# Side-chain swaps in a minibinder against an XRE family regulator

The target is an XRE family transcriptional regulator with a cupin sensor, from Pseudomonadota.

Target sequence, possibly one domain of the protein: MVNTDGRDGPNDSSGEGGATPTIPLKAIRGKAGLSLAQAAELTGVSKAMLGQIERGESSPTLITLWKLAKGFHLPLSAFIEGLTEPTQPPATSTGAPTRPARPVNFGESISFDTLFAFDPAFGSETFLIHLKPGQTHVSHPHDAGVVEDIFVTEGVVEIELDGEWSRYHSGDALRFRADQPHSYRNPGRIPARFHNTIHYPQRG

Starting minibinder: SKRLRRLFGKMTHDERIDFLKSFFENTDDLNERFEYLKALIIFAKDNGDDSLMEDVIEYLEPVDAQLFIAVMMNLQI

Here is the predicted structure of the unmutated complex.
């Protein structure tokens, strides 16, 4: 049944037209000051497809999401929020807010919990990062103009910028340009925990 | 993972995809899969190789889309 000569995107519709989550494409495009035609040029996604996504009429593939992220110079997570929701209603009656994304715990040295998913109104996202004792995490430079905030809540983290390591203790904060090579390490014997907010430059 | 990225540099496009598939067929450990995929994605990004990224995504979407998303979040890209 796998068939590349289909008329639609990579996934066949399930025949149920309801409940397609809306990703914040219109808000992101609006903040960038782009028409649908300009966004299509920027991303390589057709104007018709962008319109369908903005109206909640189409569920984009991972390829399409990556093209959006690449074109807008935003993280993939900025476009994911509306894709992977369970079919059951969110349980918000428990007195605690529902988090927009689940913690991801890969690699034995570092893990990320999403505290605030990317919000196009603020142009930022926030993680709680856990870094095991004695471990180093080497980050890849982000797109031009990206800035990161670090606030250490537990333990010690050292941050390498421009070839130089600096040490930060609980209660310390740092803002730095993340479009350069940067690394984190935990020189201590207990886990380091720190908030990490990433600010993406706005176009206009 | 620098050794992996140098190895990728000596491969053709098709070899990189074939090795990804072979690695995933022979490795069930999520941490090993994560680190391998992370190295390949960094290589593709460093070289501006959109074609490689597209083929990686096409392979992983039916295989383990959540792992791909996790690596992208880890790289904060």
């Amino acid at each position: 049944m796998v068939n590349t000569d289909g008329r639609d995107g990579p996934n066949d519709s399930s025949g149920e037209g309801g409940a397609t989550p809306t990703i914040p494409l219109k808000a992101i495009r609006g903040k960038a000051g782009l028409s649908l035609a300009q966004a299509a040029e920027l991303t390589g996604v057709s104007k018709a497809m962008l319109g369908q996504i903005e109206r909640g009429e189409s569920s984009p593939t991972l390829i399409t999401l990556w093209k959006l992220a690449k074109g807008f110079h935003l993280p993939l997570s900025a476009f994911i929020e509306g894709l992977t929701e369970p079919t059951q209603p969110p349980a918000t009656s428990t007195g605690a807010p529902t988090r927009p994304a689940r913690p991801v715990n890969f690699g034995e040295s570092i893990s990320f919990d999403t505290l605030f998913a990317f919000d196009p109104a603020f142009g930022s996202e926030t993680f709680l990062i856990h870094l095991k004792p004695g471990q180093t995490h080497v980050s890849h430079p982000h797109d031009a103009g990206v800035v990161e905030d670090i606030f250490v809540t537990e333990g010690v983290v050292e941050i390498e910028l421009d070839g130089e390591w600096s040490r930060y203790h609980s209660g310390d904060a740092l803002r730095f340009r993340a479009d350069q090579p940067h690394s984190y390490r935990n020189p201590g014997r207990i886990p380091a925990r720190f908030h990490n907010t990433i600010h993406y430059p706005q176009r206009g | 993972s620098k050794r992996l990225r140098r190895l990728f540099g000596k491969m053709t496009h098709d070899e990189r995809i074939d090795f990804l598939k072979s690695f995933f067929e022979n490795t069930d450990d999520l941490n090993e899969r994560f680190e391998y995929l992370k190295a390949l994605i960094i290589f593709a990004k460093d070289n501006g190789d959109d074609s490689l990224m597209e083929d990686v995504i096409e392979y992983l979407e039916p295989v383990d889309a959540q792992l791909f998303i996790a690596v992208m979040m880890n790289l904060q890209i």

Every structure and every effect on binding here is a computational prediction, not a measurement.

## 1. F68W

The swap F68W is predicted to boost binding over the starting design. In binder helix 5, Phe68 rests against the target's Leu62 and Leu76. Tryptophan keeps both partners and also reaches target Trp66, so its larger ring probably covers this hydrophobic patch more fully. That appears to outweigh the loss of a backbone hydrogen bond between binder Ile77 and target Leu76. This candidate becomes the incumbent, the best design so far and the base for further swaps.

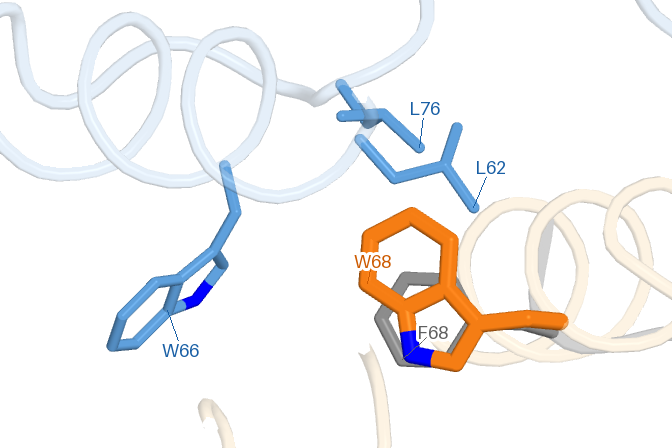
F68W beside target Leu62, Trp66 and Leu76, with the old side chain in gray, the new one in orange and target residues in blue. Dashes in these pictures mark polar contacts in a single prediction; only those that persist from model to model count as bonds in the text.

## 2. N31Q, A65W and W68F

Together, N31Q, A65W and W68F come out behind the incumbent in the prediction. Binder Asn31 leans on target Phe106, whereas glutamine hydrogen-bonds to its backbone. The new Trp65 settles against target Leu62, which alanine only grazes, but Phe68 gives up target Trp66 and Leu76. Undoing the earlier gain is a plausible cause, although the swaps cannot be separated here. None is kept.

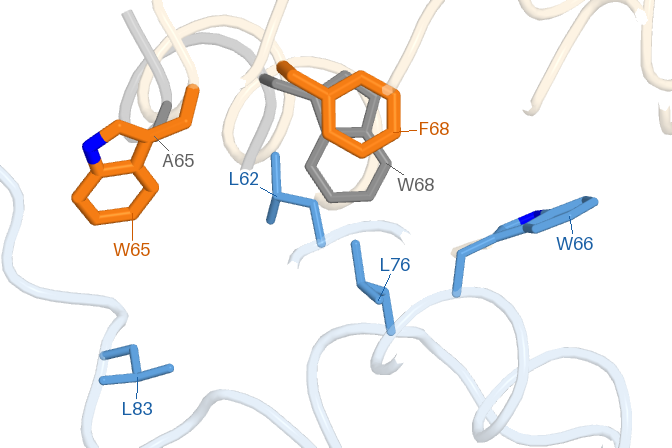
W68F and A65W with target Leu62, Trp66, Leu76 and Leu83.

## 3. E54K, E61K and Q66R

With E54K, E61K and Q66R, predicted binding is far weaker. In the incumbent's helix 4, Glu54 lies against target Ile63 and Trp66, while Glu61 touches target Leu62 and hydrogen-bonds to its backbone. Binder Gln66, in helix 5, only brushes target Ala101 and Arg102. The candidate cannot be placed reliably on the target, so its contacts are unknown. The shift toward positive charge may matter, but no single swap can be blamed from this result.

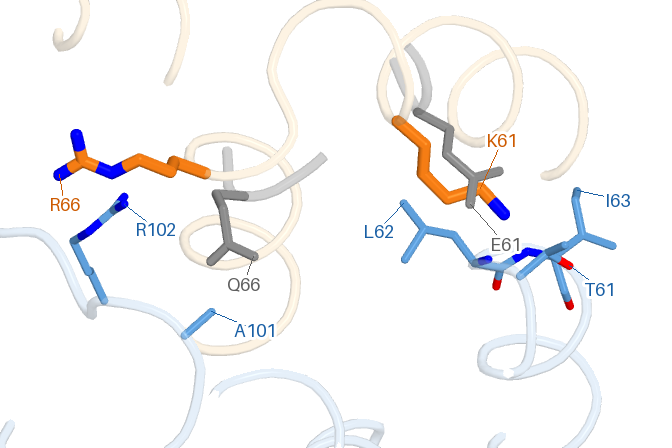
Q66R and E61K laid onto the incumbent's pose, near target Thr61, Leu62, Ile63, Ala101 and Arg102.

## 4. N31Y

N31Y brings a predicted loss. In binder helix 3, Asn31 touches target Phe106, while tyrosine meets the neighbouring Gly107 instead. Glycine offers a ring little surface, which may make this a poor trade. Elsewhere, binder Ala70 gains contact with Phe106 and binder Ile77 regains its backbone bond to target Leu76, so the contacts explain the loss only partly. Asn31 stays.

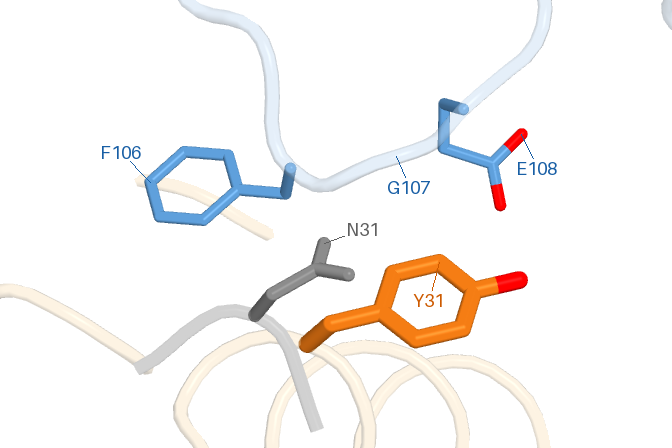
N31Y beside target Phe106, Gly107 and Glu108.

## 5. E61K

On its own, E61K is predicted to diminish binding sharply. The carboxylate of binder Glu61 can accept a hydrogen bond from the backbone of target Leu62. Lysine's side chain is a donor and cannot fill that role, which may be why no dependable bound arrangement emerges. This swap alone could account for a loss as large as that of candidate 3. The incumbent stands.

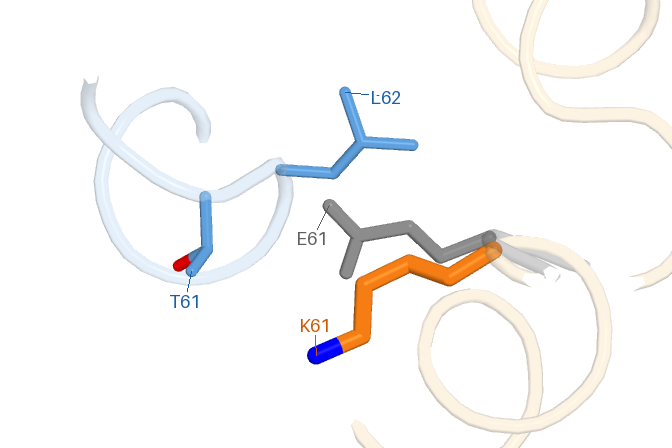
E61K laid onto the incumbent's pose, beside target Thr61 and Leu62.

## 6. E54S

The E54S candidate falls far behind in the prediction. Binder Glu54 rests on target Ile63 and Trp66, a reminder that a charged side chain also has carbon atoms to pack with. Serine is probably too short to do the same, though the candidate's placement is too uncertain to show it. The swap is dropped.

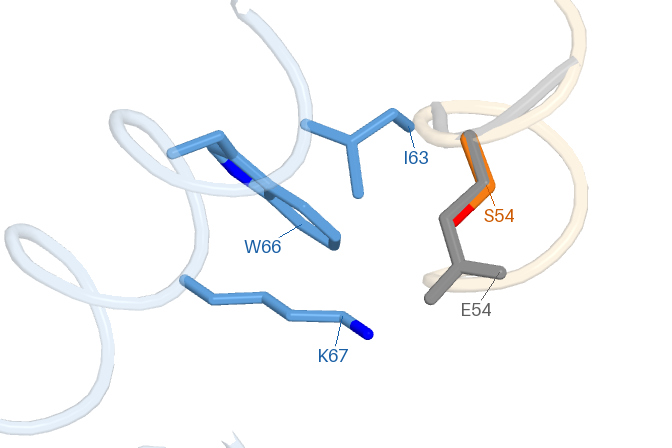
E54S laid onto the incumbent's pose, near target Ile63, Trp66 and Lys67.

## 7. E54M

Predicted binding is weaker with E54M. Methionine retains glutamate's contact with target Trp66 but loses Ile63. Binder Lys45 gains a salt bridge to target Asp143, and binder Ile77 a backbone bond to target Leu76, without making up the difference. Since the loss is milder than with serine, length seems useful here, and a polar end may matter too. Glu54 remains.

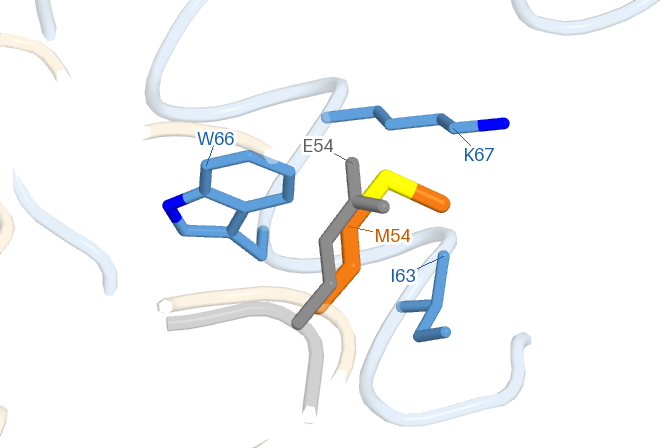
E54M with target Ile63, Trp66 and Lys67.

## 8. M53W

M53W produces a large predicted loss. In binder helix 4, the flexible Met53 fits against target Trp66. A bulky, rigid indole may not fit the same space, but without a trustworthy model of this complex, crowding is only an inference. The incumbent keeps methionine.

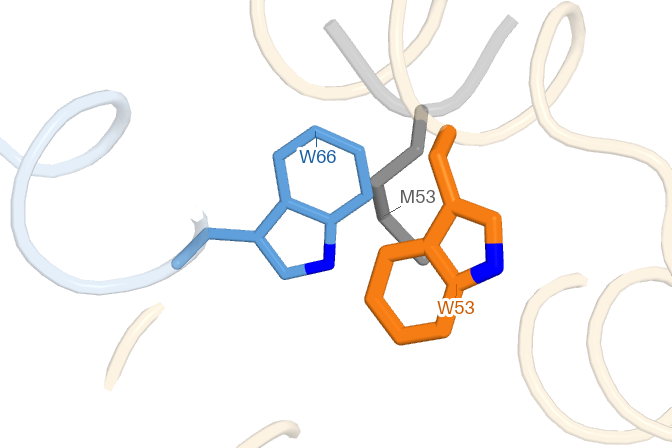
M53W laid onto the incumbent's pose, next to target Trp66.

## 9. E25K

E25K comes out ahead in the prediction. Position 25 sits in binder helix 2, where neither glutamate nor lysine makes lasting contact with the target. The contacts therefore do not explain the gain; reversing the charge might affect the binder's own fold or longer-range electrostatics. The new incumbent carries F68W and E25K.

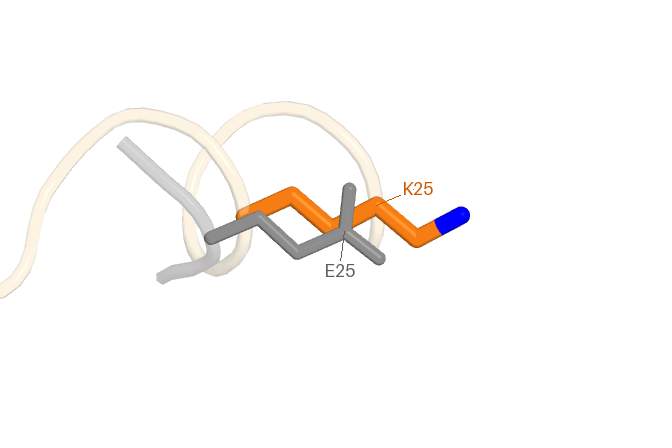
E25K, with no target residue close enough to be drawn.

## 10. E58V

E58V leaves predicted binding about the same. In binder helix 4, Glu58 only skims target Ile63, while valine sits against it. Binder Asn31 also gains a hydrogen bond to the backbone of target Gly107. Pairing two branched hydrophobic side chains is reasonable chemistry, yet added contacts need not improve a design. The swap is not kept.

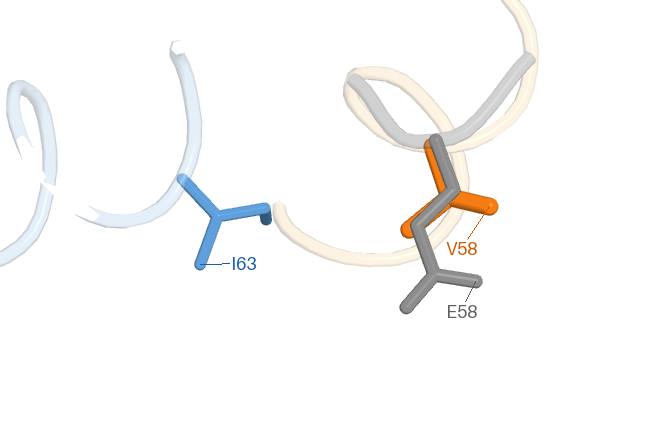
E58V beside target Ile63.

## 11. F19S, M72I and Q76S

Combining F19S, M72I and Q76S gives a predicted gain. Position 19, in binder helix 2, has no consistent target partner before or after. In helix 5, Ile72 touches target Leu76 as methionine does. Binder Ser76 keeps the hydrogen bond from its backbone to target His142, but sheds glutamine's contact with target Pro75 and its hydrogen bond to target Tyr200.

Nearby, binder Ile69 now reaches target Leu76, binder Leu75 pairs backbone to backbone with target His140, and the backbone of binder Ile77 bonds to target Tyr184. The binder's C-terminal end may be seating better, although no individual swap can take the credit. All three pass into the incumbent.

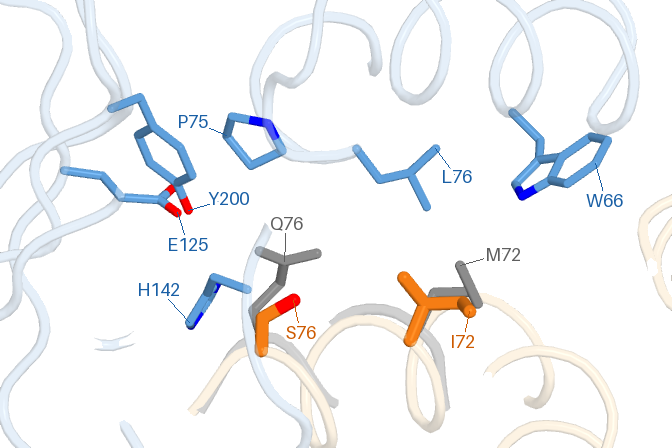
Q76S and M72I among target Trp66, Pro75, Leu76, Glu125, His142 and Tyr200.

## 12. E54H

With E54H, the prediction is roughly level. In this incumbent Glu54 touches target Trp66, whereas histidine touches target Ile63, and binder Asn31 picks up a bond to the backbone of target Gly107. Negative charge thus seems dispensable at position 54. Alongside serine and methionine, tried on an earlier incumbent, histidine suggests a preference for a sizeable polar side chain. Glu54 is retained.

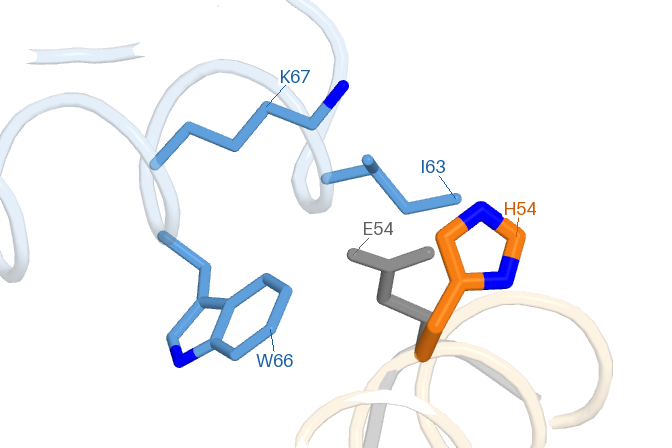
E54H with target Ile63, Trp66 and Lys67.

## 13. D50L, E61N and S76Y

The swaps D50L, E61N and S76Y are jointly predicted to diminish binding. In binder helix 4, Asp50 lies against target Trp66 and forms a salt bridge with target Lys70, which leucine merely grazes. Binder Asn61 still touches target Leu62 but lacks glutamate's bond to its backbone and contact with target Thr61. Binder Tyr76 keeps its backbone bond to target His142 and spreads over His140, Pro141 and His142.

Among other shifts, binder Asp46 loses its hydrogen bond to target His140, and the backbone of binder Ile77 trades target Tyr184 for His137. The lost polar anchors may outweigh the new aromatic contact, but the effects are entangled. The incumbent holds.

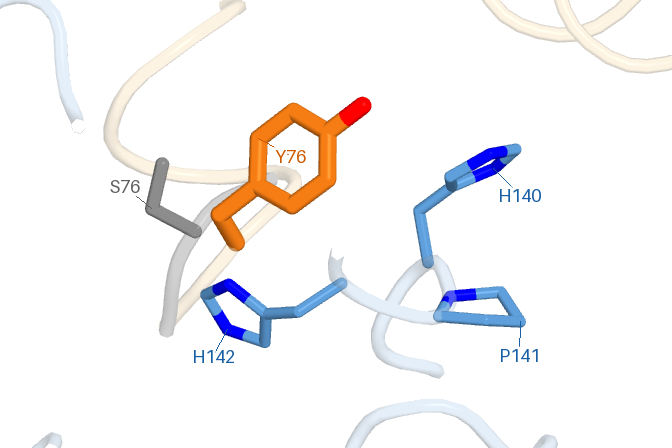
S76Y beside target His140, Pro141 and His142.

## 14. I57Y

Predicted binding is much weaker with I57Y. From binder helix 4, Ile57 nestles among target Leu62, Ile63 and Trp66. Tyrosine keeps Trp66 and reaches target Leu76, but leaves Leu62 and Ile63. Binder Trp68, Ile69 and Lys45 also lose target Trp66, Leu62 and His140, respectively, although binder Asn31 gains contacts with target Phe106 and Gly107. The larger ring probably disturbs a closely fitted hydrophobic cluster. Ile57 stays.

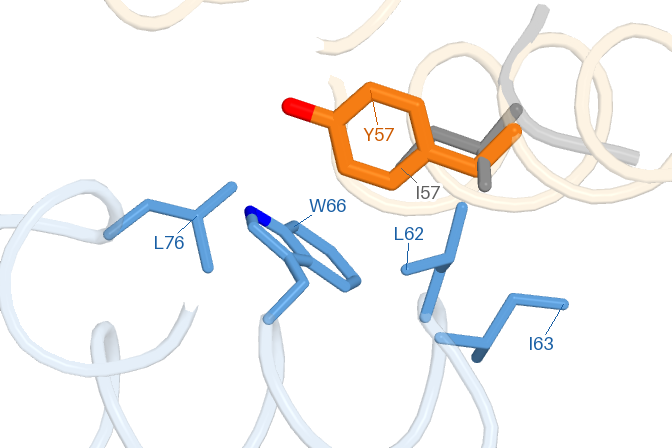
I57Y among target Leu62, Ile63, Trp66 and Leu76.

## 15. I42V

I42V makes little difference to predicted binding. At this site in binder helix 3, both side chains only brush target His140, so removing a methyl group probably costs little. Binder Ile77 loses its backbone bond to target Tyr184 without an evident penalty. The incumbent is unchanged.

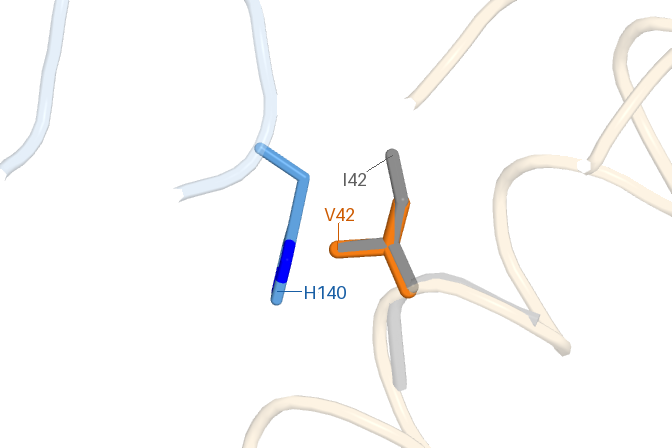
I42V near target His140.

## The resulting design and what the target favors

Candidate 11 is the best overall. It carries F19S, E25K, F68W, M72I and Q76S, has a confidently modelled interface, and comes out far ahead of the start in the prediction.

Final sequence: SKRLRRLFGKMTHDERIDSLKSFFKNTDDLNERFEYLKALIIFAKDNGDDSLMEDVIEYLEPVDAQLWIAVIMNLSI

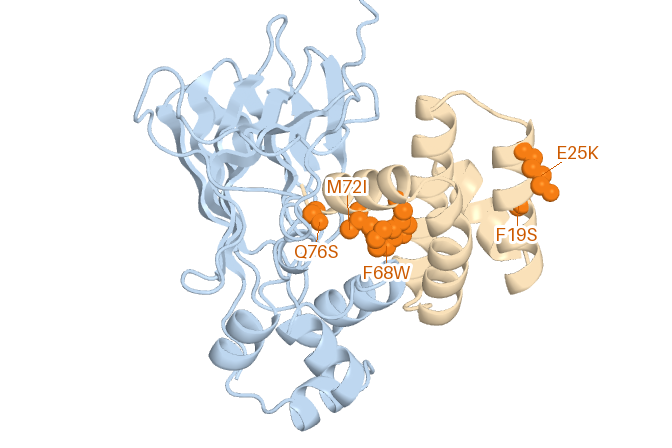
The final complex, with the target in pale blue, the binder in pale orange and side chains that differ from the start as orange spheres.

The predictions favor a close hydrophobic fit over target Leu62, Ile63, Trp66 and Leu76. On the binder, that means tryptophan at 68, isoleucine at 57 and methionine at 53, supported by aliphatic residues at 69 and 72. Around this core, they favor glutamate at 61 to bond with the backbone of target Leu62, and a sizeable polar residue, glutamate or histidine, at 54. Binder Asp50 supplies a salt bridge to target Lys70, though its value is not isolated.

Further out, binder Leu30, Phe34, Leu67 and Ala70 cover target Phe106, and binder Met73 and Ile77 meet target Phe112 and Phe127. The backbone of binder residues 74 to 77 hydrogen-bonds to the target stretch from His137 to His142, an arrangement compatible with a small serine at 76. Binder positions 42 and 58 tolerate valine without benefit.

The predictions argue most strongly against lysine at binder position 61, serine at 54, tryptophan at 53 and tyrosine at 57, and also disfavor methionine at 54 and tyrosine at 31. Aromatic bulk appears useful where it extends the existing fit, as at 68, and costly where it displaces it.